# Side-chain swaps at a nanobody's interface with a BtpA/SgcQ family protein

A surface rich in charged side chains is already well served by water, and a binder has to make up for the solvation it takes away. That was the problem posed by this mostly helical site on a bacterial BtpA/SgcQ family protein, where arginines, aspartates and glutamates lay alongside a leucine, a proline and small alanines.

Target sequence: MLAQRAVREARLLRDSGFDAIIVENMHDRPYIHGRQPPQTVAAMTRVAEEVATAIEIPLGVQVLSGGEREAIAIAQAVEAQFIRCENFVYAHVADEGLLAEAVAGSLLRYRREIGATDVRIMCDIRKKHASHAITGDLTIEDCAHTAEFCGADGLIVTGNFTGDATDPGDVERVSAAVGVPTWVGSGVEPSQLGTLFGHADALIVGSWIKEGGLWSNAPDPARCAEIVAEAERVRR

Starting nanobody sequence: EVKLVESGGGLVQPGGSLRLSCAASGSSLIYNWMGWYRQTPGKQRDLVADIDKDGDTFYGDSVKGRFTISRDNTKNTVYLQMNSLKPEDTAVYYCYGIDENPKAYWGQGTQVTVSS

Predicted complex (target, then binder):
């Protein structure tokens, strides 16, 4: 049942013209922070494998909350191309509590240990659903530099909450500060694409392509087609 | 020009049945996806059901077990058999399709009214 729905949604997104897909456990709310149970890893591995078999565009994995080790292990097992990591550098206070430890050092060592060196780690800086007052003396450029220095394969800029528009100025500052790709991770709508693609290398679209713009709904085929068409127009 | 034309809507009593159809005209393109959305006044559009070119189907939770989607690729037509209709099923039903380019198409909608 879950795998069948995931494969249908992945095929719809691929057929709508999206360049890549991220599989995540968004519906497991409220999230358990830290080590994820074996049954979560097993279920997500099965879903990710069926998606990977059904589509040939790049596949990413995210395990919420704080399941970056699990995500890399899943990605290796199903030959996915990347993971999304929300806790790469610096501590912060998230809606699930204090996230005191950044994972760059341990995650990179784990990636090498299991032989998953082809799996890219795309890292949120100042992740959404969090307060970043603890690092308030750092600029977004400082955070971006640190993530790149620590070995991030790319950076993700977001707004404050799911669906919130990303500040194009933040995207520009991050893109200018580092040599790795810069992605936008929230609030992407067709009207913003011209501004965002001026500085971002990729845009993650979540809520807007869902029915009624609600993250918990199924993908809306017309919204998917509309945003892809706008992206193609803007990038030329 | 491609057009999606819905038919089969109407007024029916609770517990009754209706069969919607939607034909694509003006194109010989293969439709990767065909399906149905519905919308009630003041509410957001809901996915009812869709079907891909290989016959794999999806149903919204509120209609699963009561509605059946099918397609005839030789006629570029999608059908929605609606059984055990409830007043909550009252809506305008919109056909949609995504062709292989990809491009999305919508029909103009057909009214389904379920009332005693």
């Amino acid at each position: 049942m879950l795998a069948q729905r995931a494969v249908r949604e992945a095929r719809l997104l691929r057929d709508s013209g999206f360049d890549a897909i991220i599989v995540e456990n968004m519906h497991d709310r409220p999230y358990i922070h830290g080590r994820q149970p074996p049954q979560t890893v097993a279920a997500m591995t099965r879903v990710a494998e069926e998606v990977a078999t059904a589509i040939e565009i790049p596949l990413g994995v995210q395990v919420l909350s704080g399941g970056e080790r699990e995500a890399i292990a899943i990605a290796q097992a199903v030959e996915a191309q990347f993971i999304r990591c929300e806790n790469f550098v610096y501590a912060h206070v998230a809606d699930e509590g204090l996230l005191a430890e950044a994972v760059a050092g341990s995650l990179l060592r784990y990636r090498r240990e299991i032989g998953a060196t082809d799996v890219r780690i795309m890292c949120d800086i100042r992740k959404k659903h969090a307060s970043h007052a603890i690092t308030g003396d750092l600029t977004i450029e400082d955070c971006a530099h640190t993530a790149e220095f620590c070995g991030a394969d790319g950076l993700i800029v977001t707004g404050n909450f799911t669906g919130d528009a990303t500040d194009p100025g933040d995207v520009e500052r991050v893109s200018a500060a580092v040599g790795v790709p810069t992605w936008v991770g929230s609030g992407v709508e067709p009207s913003q694409l011209g501004t965002l693609f001026g500085h971002a290398d990729a845009l993650i679209v979540g809520s807007w392509i869902k029915e009624g713009g609600l993250w918990s709904n199924a993908p809306d085929p017309a919204r998917c087609a509309e945003i892809v068409a706008e992206a193609e127009r803007v990038r030329r | 020009e491609v057009k999606l034309v819905e038919s089969g809507g109407g007024l029916v009593q609770p517990g009754g049945s209706l069969r919607l159809s939607c034909a694509a005209s003006g194109s010989s393109l293969i439709y990767n996806w065909m399906g149905w959305y519905r919308q009630t006044p003041g509410k957001q559009r809901d996915l009812v059901a869709d079907i891909d070119k290989d016959g794999d189907t999806f149903y919204g939770d509120s209609v699963k077990g009561r509605f059946t989607i099918s397609r005839d690729n030789t006629k570029n037509t999608v059908y929605l058999q609606m059984n055990s209709l409830k007043p909550e099923d009252t809506a305008v039903y919109y056909c949609y399709g995504i062709d292989e380019n990809p491009k999305a198409y919508w029909g103009q909608g057909t009214q389904v009214t379920v009332s005693s």

Every structure and every change in binding described here was predicted, not measured. Residues are numbered sequentially along each chain, with no antibody numbering scheme. Each trial altered the binder, beginning from the running best, and was compared with that design.

## CDR1 and CDR2 against the target's N-terminal helix

Trial 1 made the swap Asn32Ser in CDR1, where the asparagine had rested against target Asp15. Computed binding stayed about level, and the starting design remained the running best. The serine could not be placed reliably, so the structure offered no explanation.

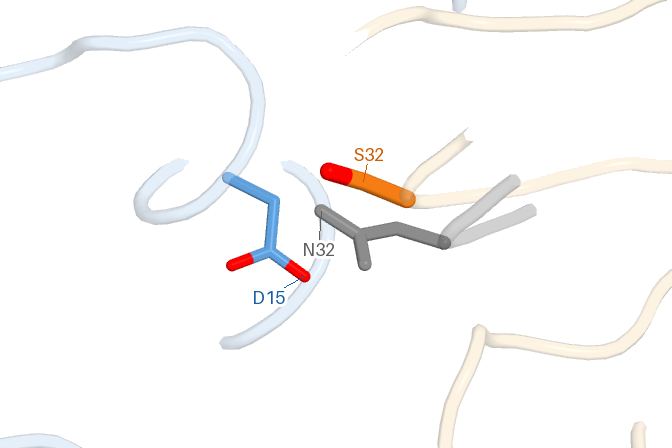
Asn32Ser beside target Asp15, with the old side chain in gray, the new one in orange and the target in blue. Throughout, dashed lines are the polar contacts of just the one model drawn; the text goes by what most predictions agree on, which may be fewer bonds.

In trial 2, Asp50Gln replaced a CDR2 aspartate that formed a salt bridge with target Arg8. The predicted effect was negative, and the swap was dropped. No dependable geometry emerged for the glutamine. An amide can hydrogen-bond to arginine but offers no opposite charge, so loss of the ion pair was a plausible cause.

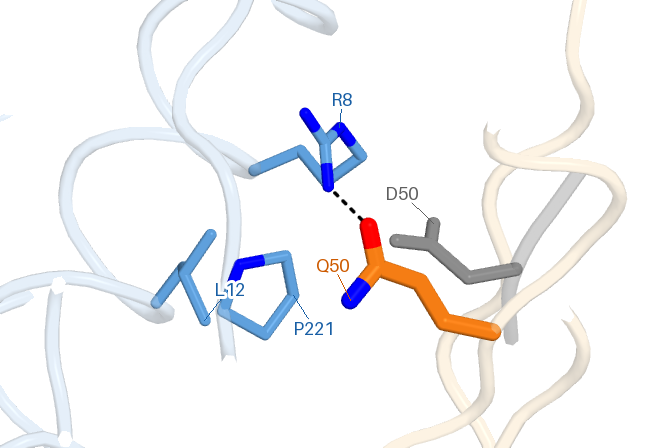
Asp50Gln with target Arg8, Leu12 and Pro221.

## CDR3 and CDR2 near target Pro221 and Arg8

Trial 3 introduced Tyr96Phe, removing the hydroxyl from a CDR3 ring that lay against target Pro221. Computed binding went up sharply, and this design became the running best. The phenylalanine touched both Pro221 and Ala222 of the target, and the binder shifted its seat. Binder Tyr37 gained packing against target Ala222 and a hydrogen bond to its backbone, while binder Asp50 reached target Pro221. In exchange, binder Asp56 lost its salt bridge to target Arg11, and binder Phe58 left target Arg8. A hydroxyl is costly to bury without a partner, and removing it probably let the ring and its neighbors settle onto this nonpolar patch.

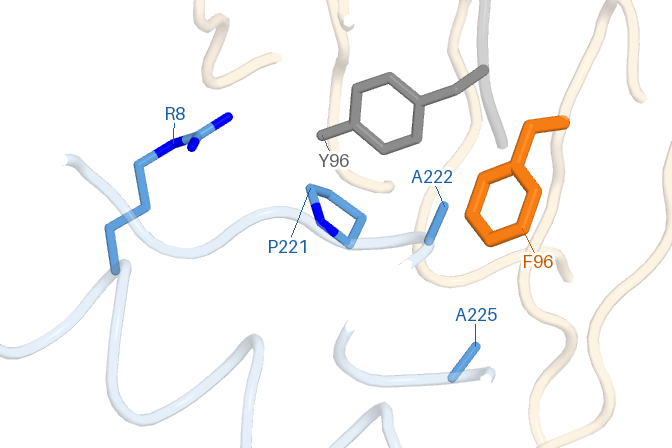
Tyr96Phe with target Arg8, Pro221, Ala222 and Ala225.

Trial 4 tested Thr57Asp at a CDR2 position that only grazed target Arg8. The swap was predicted to strengthen binding and was carried forward. The aspartate also made only glancing contact with Arg8. Elsewhere, binder Trp33 picked up packing against target Arg11, and binder Ile98 lost contact with target Pro221. These contacts did not clearly explain the gain, though longer-range attraction to the target's arginines may have contributed.

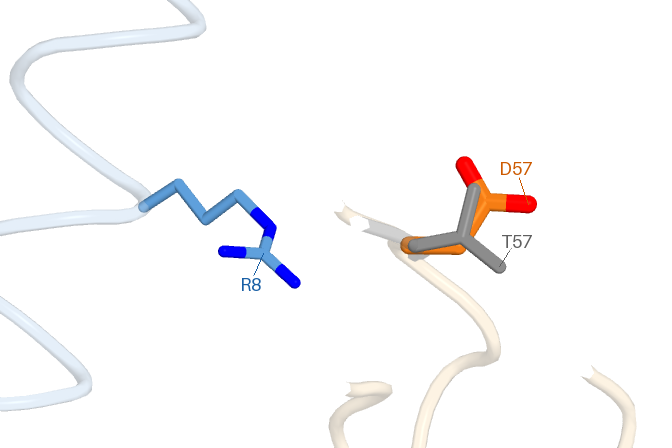
Thr57Asp beside target Arg8.

## CDR1 and CDR3 across the two helical stretches

Trial 5 combined Trp33His and Ile98Lys. The CDR1 tryptophan had spread across target Arg8, Arg11, Leu12 and Asp15, hydrogen-bonding to the last, while the CDR3 isoleucine touched target Ala225. The predicted effect was strongly negative, and neither swap was kept. The placement of both new side chains was uncertain. Histidine offers less surface than tryptophan, and lysine would have brought charge to a nonpolar spot, but the trial could not apportion the loss between them.

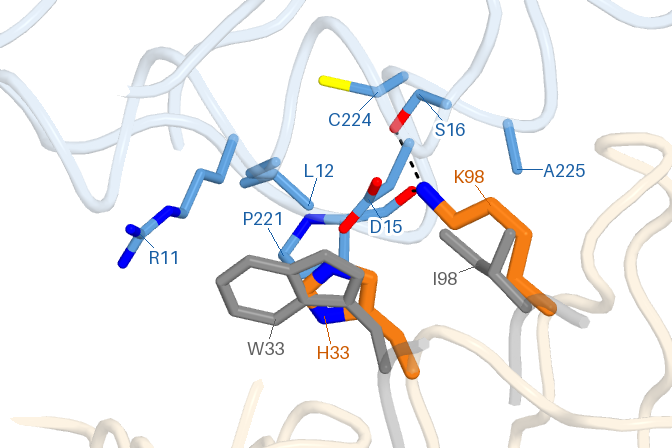
Trp33His and Ile98Lys with target residues including Arg11, Leu12, Asp15, Pro221 and Ala225.

In trial 6, Ala104Leu enlarged a CDR3 side chain that had scarcely reached target Ala225. Computed binding rose, and the leucine joined the running best. It lay against target Ala222, Ala225 and Glu226. Binder Arg45, in the framework, gained a salt bridge to that glutamate, and binder Ile98 returned to target Pro221, although binder Phe96 lost target Ala222. The leucine likely filled space over the target's small alanines that a methyl group had left open.

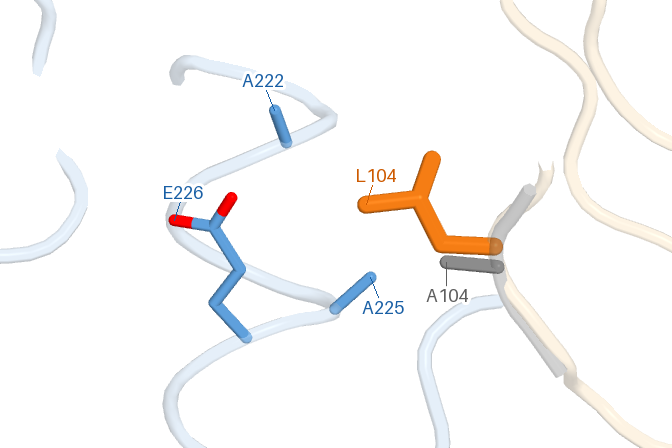
Ala104Leu with target Ala222, Ala225 and Glu226.

Trial 7 made Trp33Asp alone, replacing the indole that covered target Arg8, Arg11, Leu12 and Asp15. This was predicted to weaken binding greatly, so the tryptophan stayed. The model gave no trustworthy position for the aspartate. Any attraction to the arginines was presumably outweighed by the loss of broad packing and of a hydrogen-bond donor, perhaps with added repulsion from target Asp15.

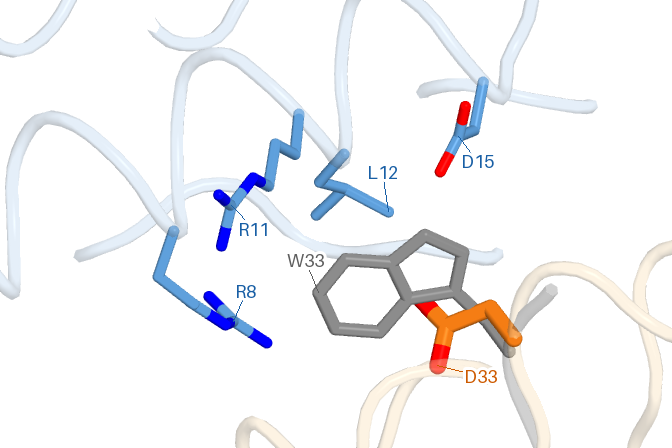
Trp33Asp with target Arg8, Arg11, Leu12 and Asp15.

Trial 8 tried Phe96Leu, exchanging the ring on target Pro221 for a branched aliphatic side chain. Computed binding went down, and phenylalanine was retained. The leucine touched target Ala222 instead of Pro221. Binder Ile98 gained target Ala225, but binder Leu104 lost target Ala222, and the salt bridge from binder Arg45 to target Glu226 disappeared. Hydrophobicity alone seemed insufficient here, perhaps because a flat aromatic face fits a proline ring particularly well.

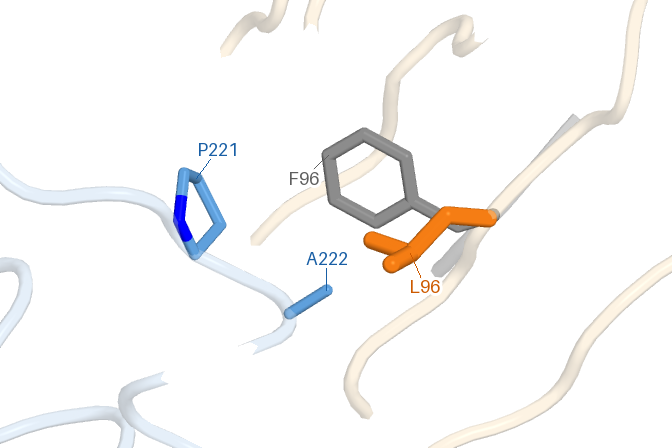
Phe96Leu with target Pro221 and Ala222.

## Binder position 58 and the surrounding loop contacts

Trial 9 paired Tyr31Phe in CDR1 with Phe58Gly in CDR2. The tyrosine had no consistent target contact, while in the running best the phenylalanine lay against target Arg8 and Ala218. The predicted effect was positive, and both swaps were carried forward. Binder Phe31 likewise found no steady partner, Gly58 only brushed target Arg8, and binder Ile98 gained contact with target Ala225. The contacts gave no clear reason for the improvement, and neither swap could be credited alone.

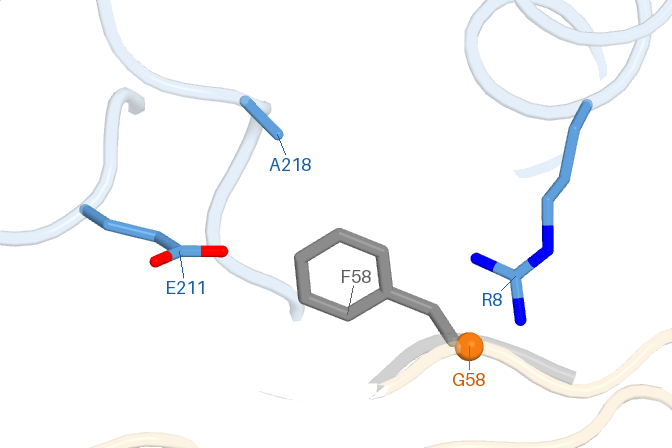
Phe58Gly with target Arg8, Glu211 and Ala218.

Trial 10 changed CDR3 with Pro102Leu and Leu104Phe. The proline had touched target Ser16, and the leucine had covered target Ala222, Ala225 and Glu226. Together the swaps were predicted to weaken binding, and they were set aside. Binder Leu102 met target Asp15 in place of Ser16, while Phe104 kept both target alanines but traded Glu226 for Pro221. Binder Asp50 and Ile98 both lost that target proline, and Ile98 also lost target Ala225. The larger ring may have displaced its neighbors, or the loop may have changed shape without its own proline.

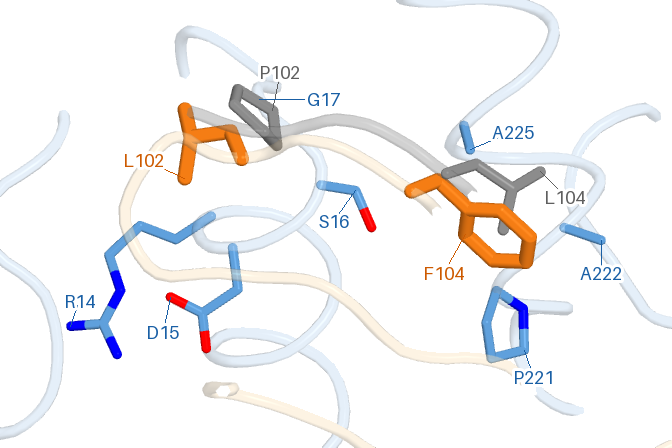
Pro102Leu and Leu104Phe with target residues including Asp15, Ser16, Pro221, Ala222 and Ala225.

Trial 11 joined Asn32Lys, at the contact with target Asp15, to Leu104Ile, at the contact with target Ala222, Ala225 and Glu226. Computed binding fell, leaving the running best unchanged. The lysine packed against Asp15 and formed a salt bridge with it. The isoleucine kept the alanines but missed Glu226, and binder Ile98 came away from target Pro221 and Ala225. Branching closer to the backbone may have disturbed CDR3 packing by more than an ion pair could repay, although the lysine could also have carried a cost.

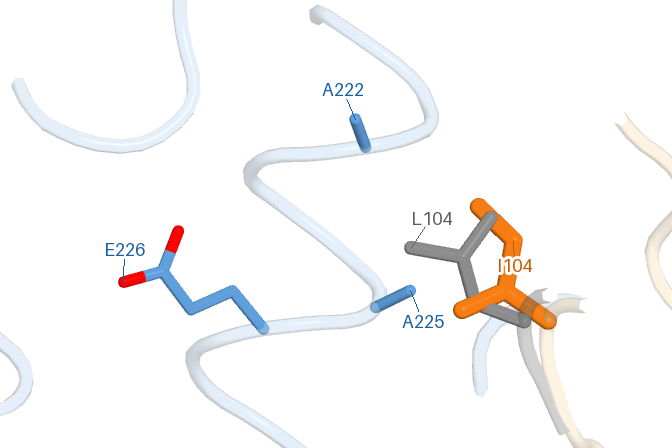
Leu104Ile with target Ala222, Ala225 and Glu226.

In trial 12, Ser28Gly and Gly58Tyr replaced a CDR1 serine with no lasting target contact and the glycine that skimmed target Arg8. The predicted effect was roughly neutral, and the pair was not adopted. Binder Gly28 had no steady contact either. The tyrosine packed against target Glu211 and Ala218 and hydrogen-bonded to the glutamate, which binder Leu47 now touched too. The cost of stripping water from that carboxylate may have offset the added contacts.

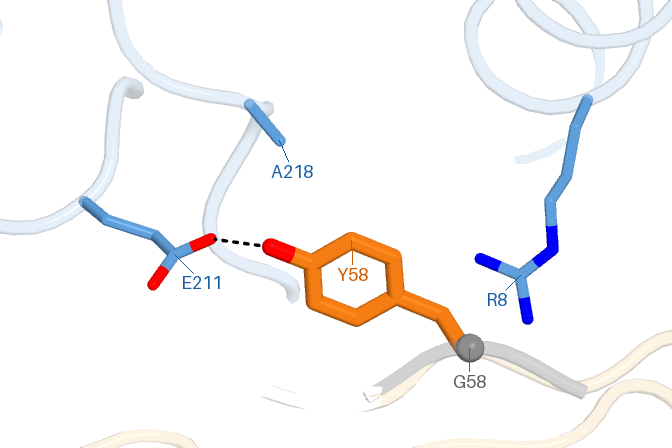
Gly58Tyr with target Arg8, Glu211 and Ala218.

Trial 13 made Asp52Gln and Gly58Trp in CDR2, where the old residues had lightly touched target Arg11 and Arg8, respectively. Computed binding dropped steeply, and both swaps were discarded. The glutamine grazed both arginines, and the tryptophan lay against Arg8. Binder Asp56 lost its packing on that arginine, binder Asp50 lost target Pro221, and binder Ile98 lost target Ala225. Removing a negative charge near the arginines and crowding them with an indole were both plausible causes, which this trial could not separate.

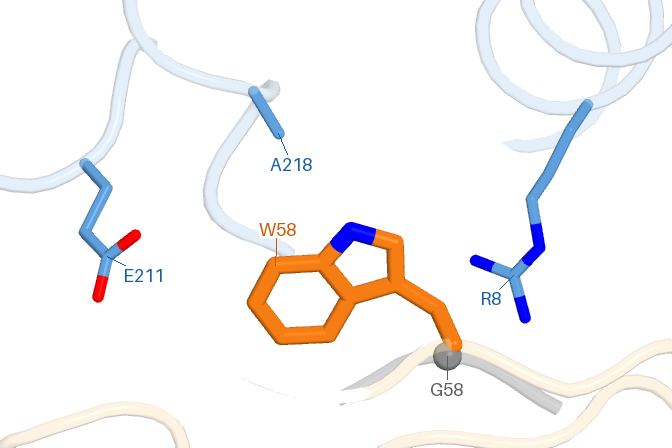
Gly58Trp with target Arg8, Glu211 and Ala218.

Trial 14 tested Pro102Ile at the CDR3 contact with target Ser16. The predicted effect was large and negative, so the proline remained. The isoleucine touched target Ser16 and Gly17, and binder Leu47 gained target Glu211. However, binder Ile98 lost target Ala225, and binder Leu104 lost target Glu226. Both designs lacking this proline gave up packing elsewhere in CDR3, suggesting that its constrained backbone helped position the loop.

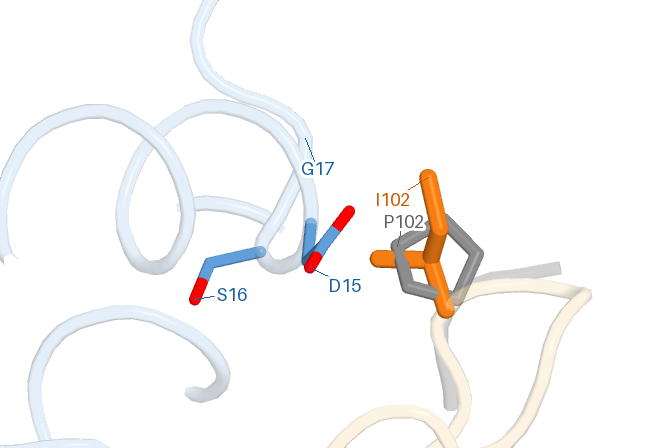
Pro102Ile with target Asp15, Ser16 and Gly17.

## The interface as a whole

The overall best was the design from trial 9, carrying Tyr31Phe, Thr57Asp, Phe58Gly, Tyr96Phe and Ala104Leu. Its predicted binding was far stronger than that of the starting nanobody, and its interface was modelled with confidence.

Final sequence: EVKLVESGGGLVQPGGSLRLSCAASGSSLIFNWMGWYRQTPGKQRDLVADIDKDGDDGYGDSVKGRFTISRDNTKNTVYLQMNSLKPEDTAVYYCFGIDENPKLYWGQGTQVTVSS

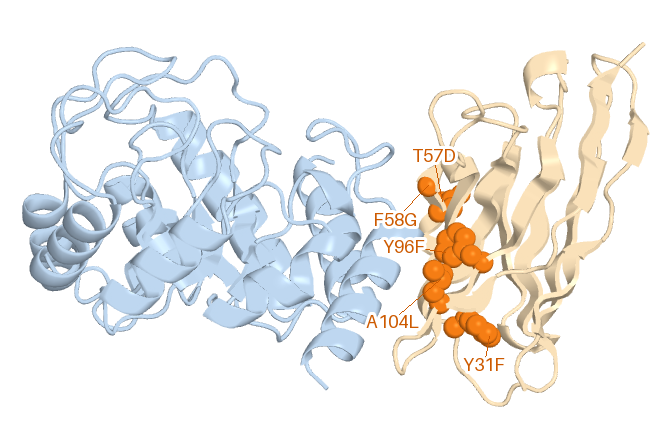
The whole final complex, with the target in pale blue, the binder in pale orange and the side chains that differ from the start as orange spheres.

Against the target's Pro221, Ala222 and Ala225, the predictions favor closely fitted nonpolar side chains on the binder: phenylalanine at 96 over tyrosine or leucine, and leucine at 104 over alanine, alongside Ile98. The binder's framework shared this surface through Tyr37, Leu47 and Trp106, while its Arg45 paired with target Glu226.

Against the target's N-terminal helix, they favor a broad tryptophan at binder position 33, hydrogen-bonded to target Asp15, and an acidic CDR2. In the final model, binder Asp50 formed a salt bridge with target Arg8, and binder Asp56 formed bridges with both Arg8 and Arg11. Aspartate was also favored at binder position 57 despite little direct contact, whereas position 58 needed no side chain.

The predictions argue against replacing binder Trp33 with a small acid, neutralizing Asp50 or exchanging Pro102 for a bulky aliphatic residue. Histidine at 33, glutamine at 52, tryptophan at 58, lysine at 32 or 98, and phenylalanine or isoleucine at 104 deserve caution, though each was seen only in a pair of swaps. Above all, they favor judging a swap by the whole interface, since a new salt bridge or hydrogen bond did not guarantee stronger computed binding.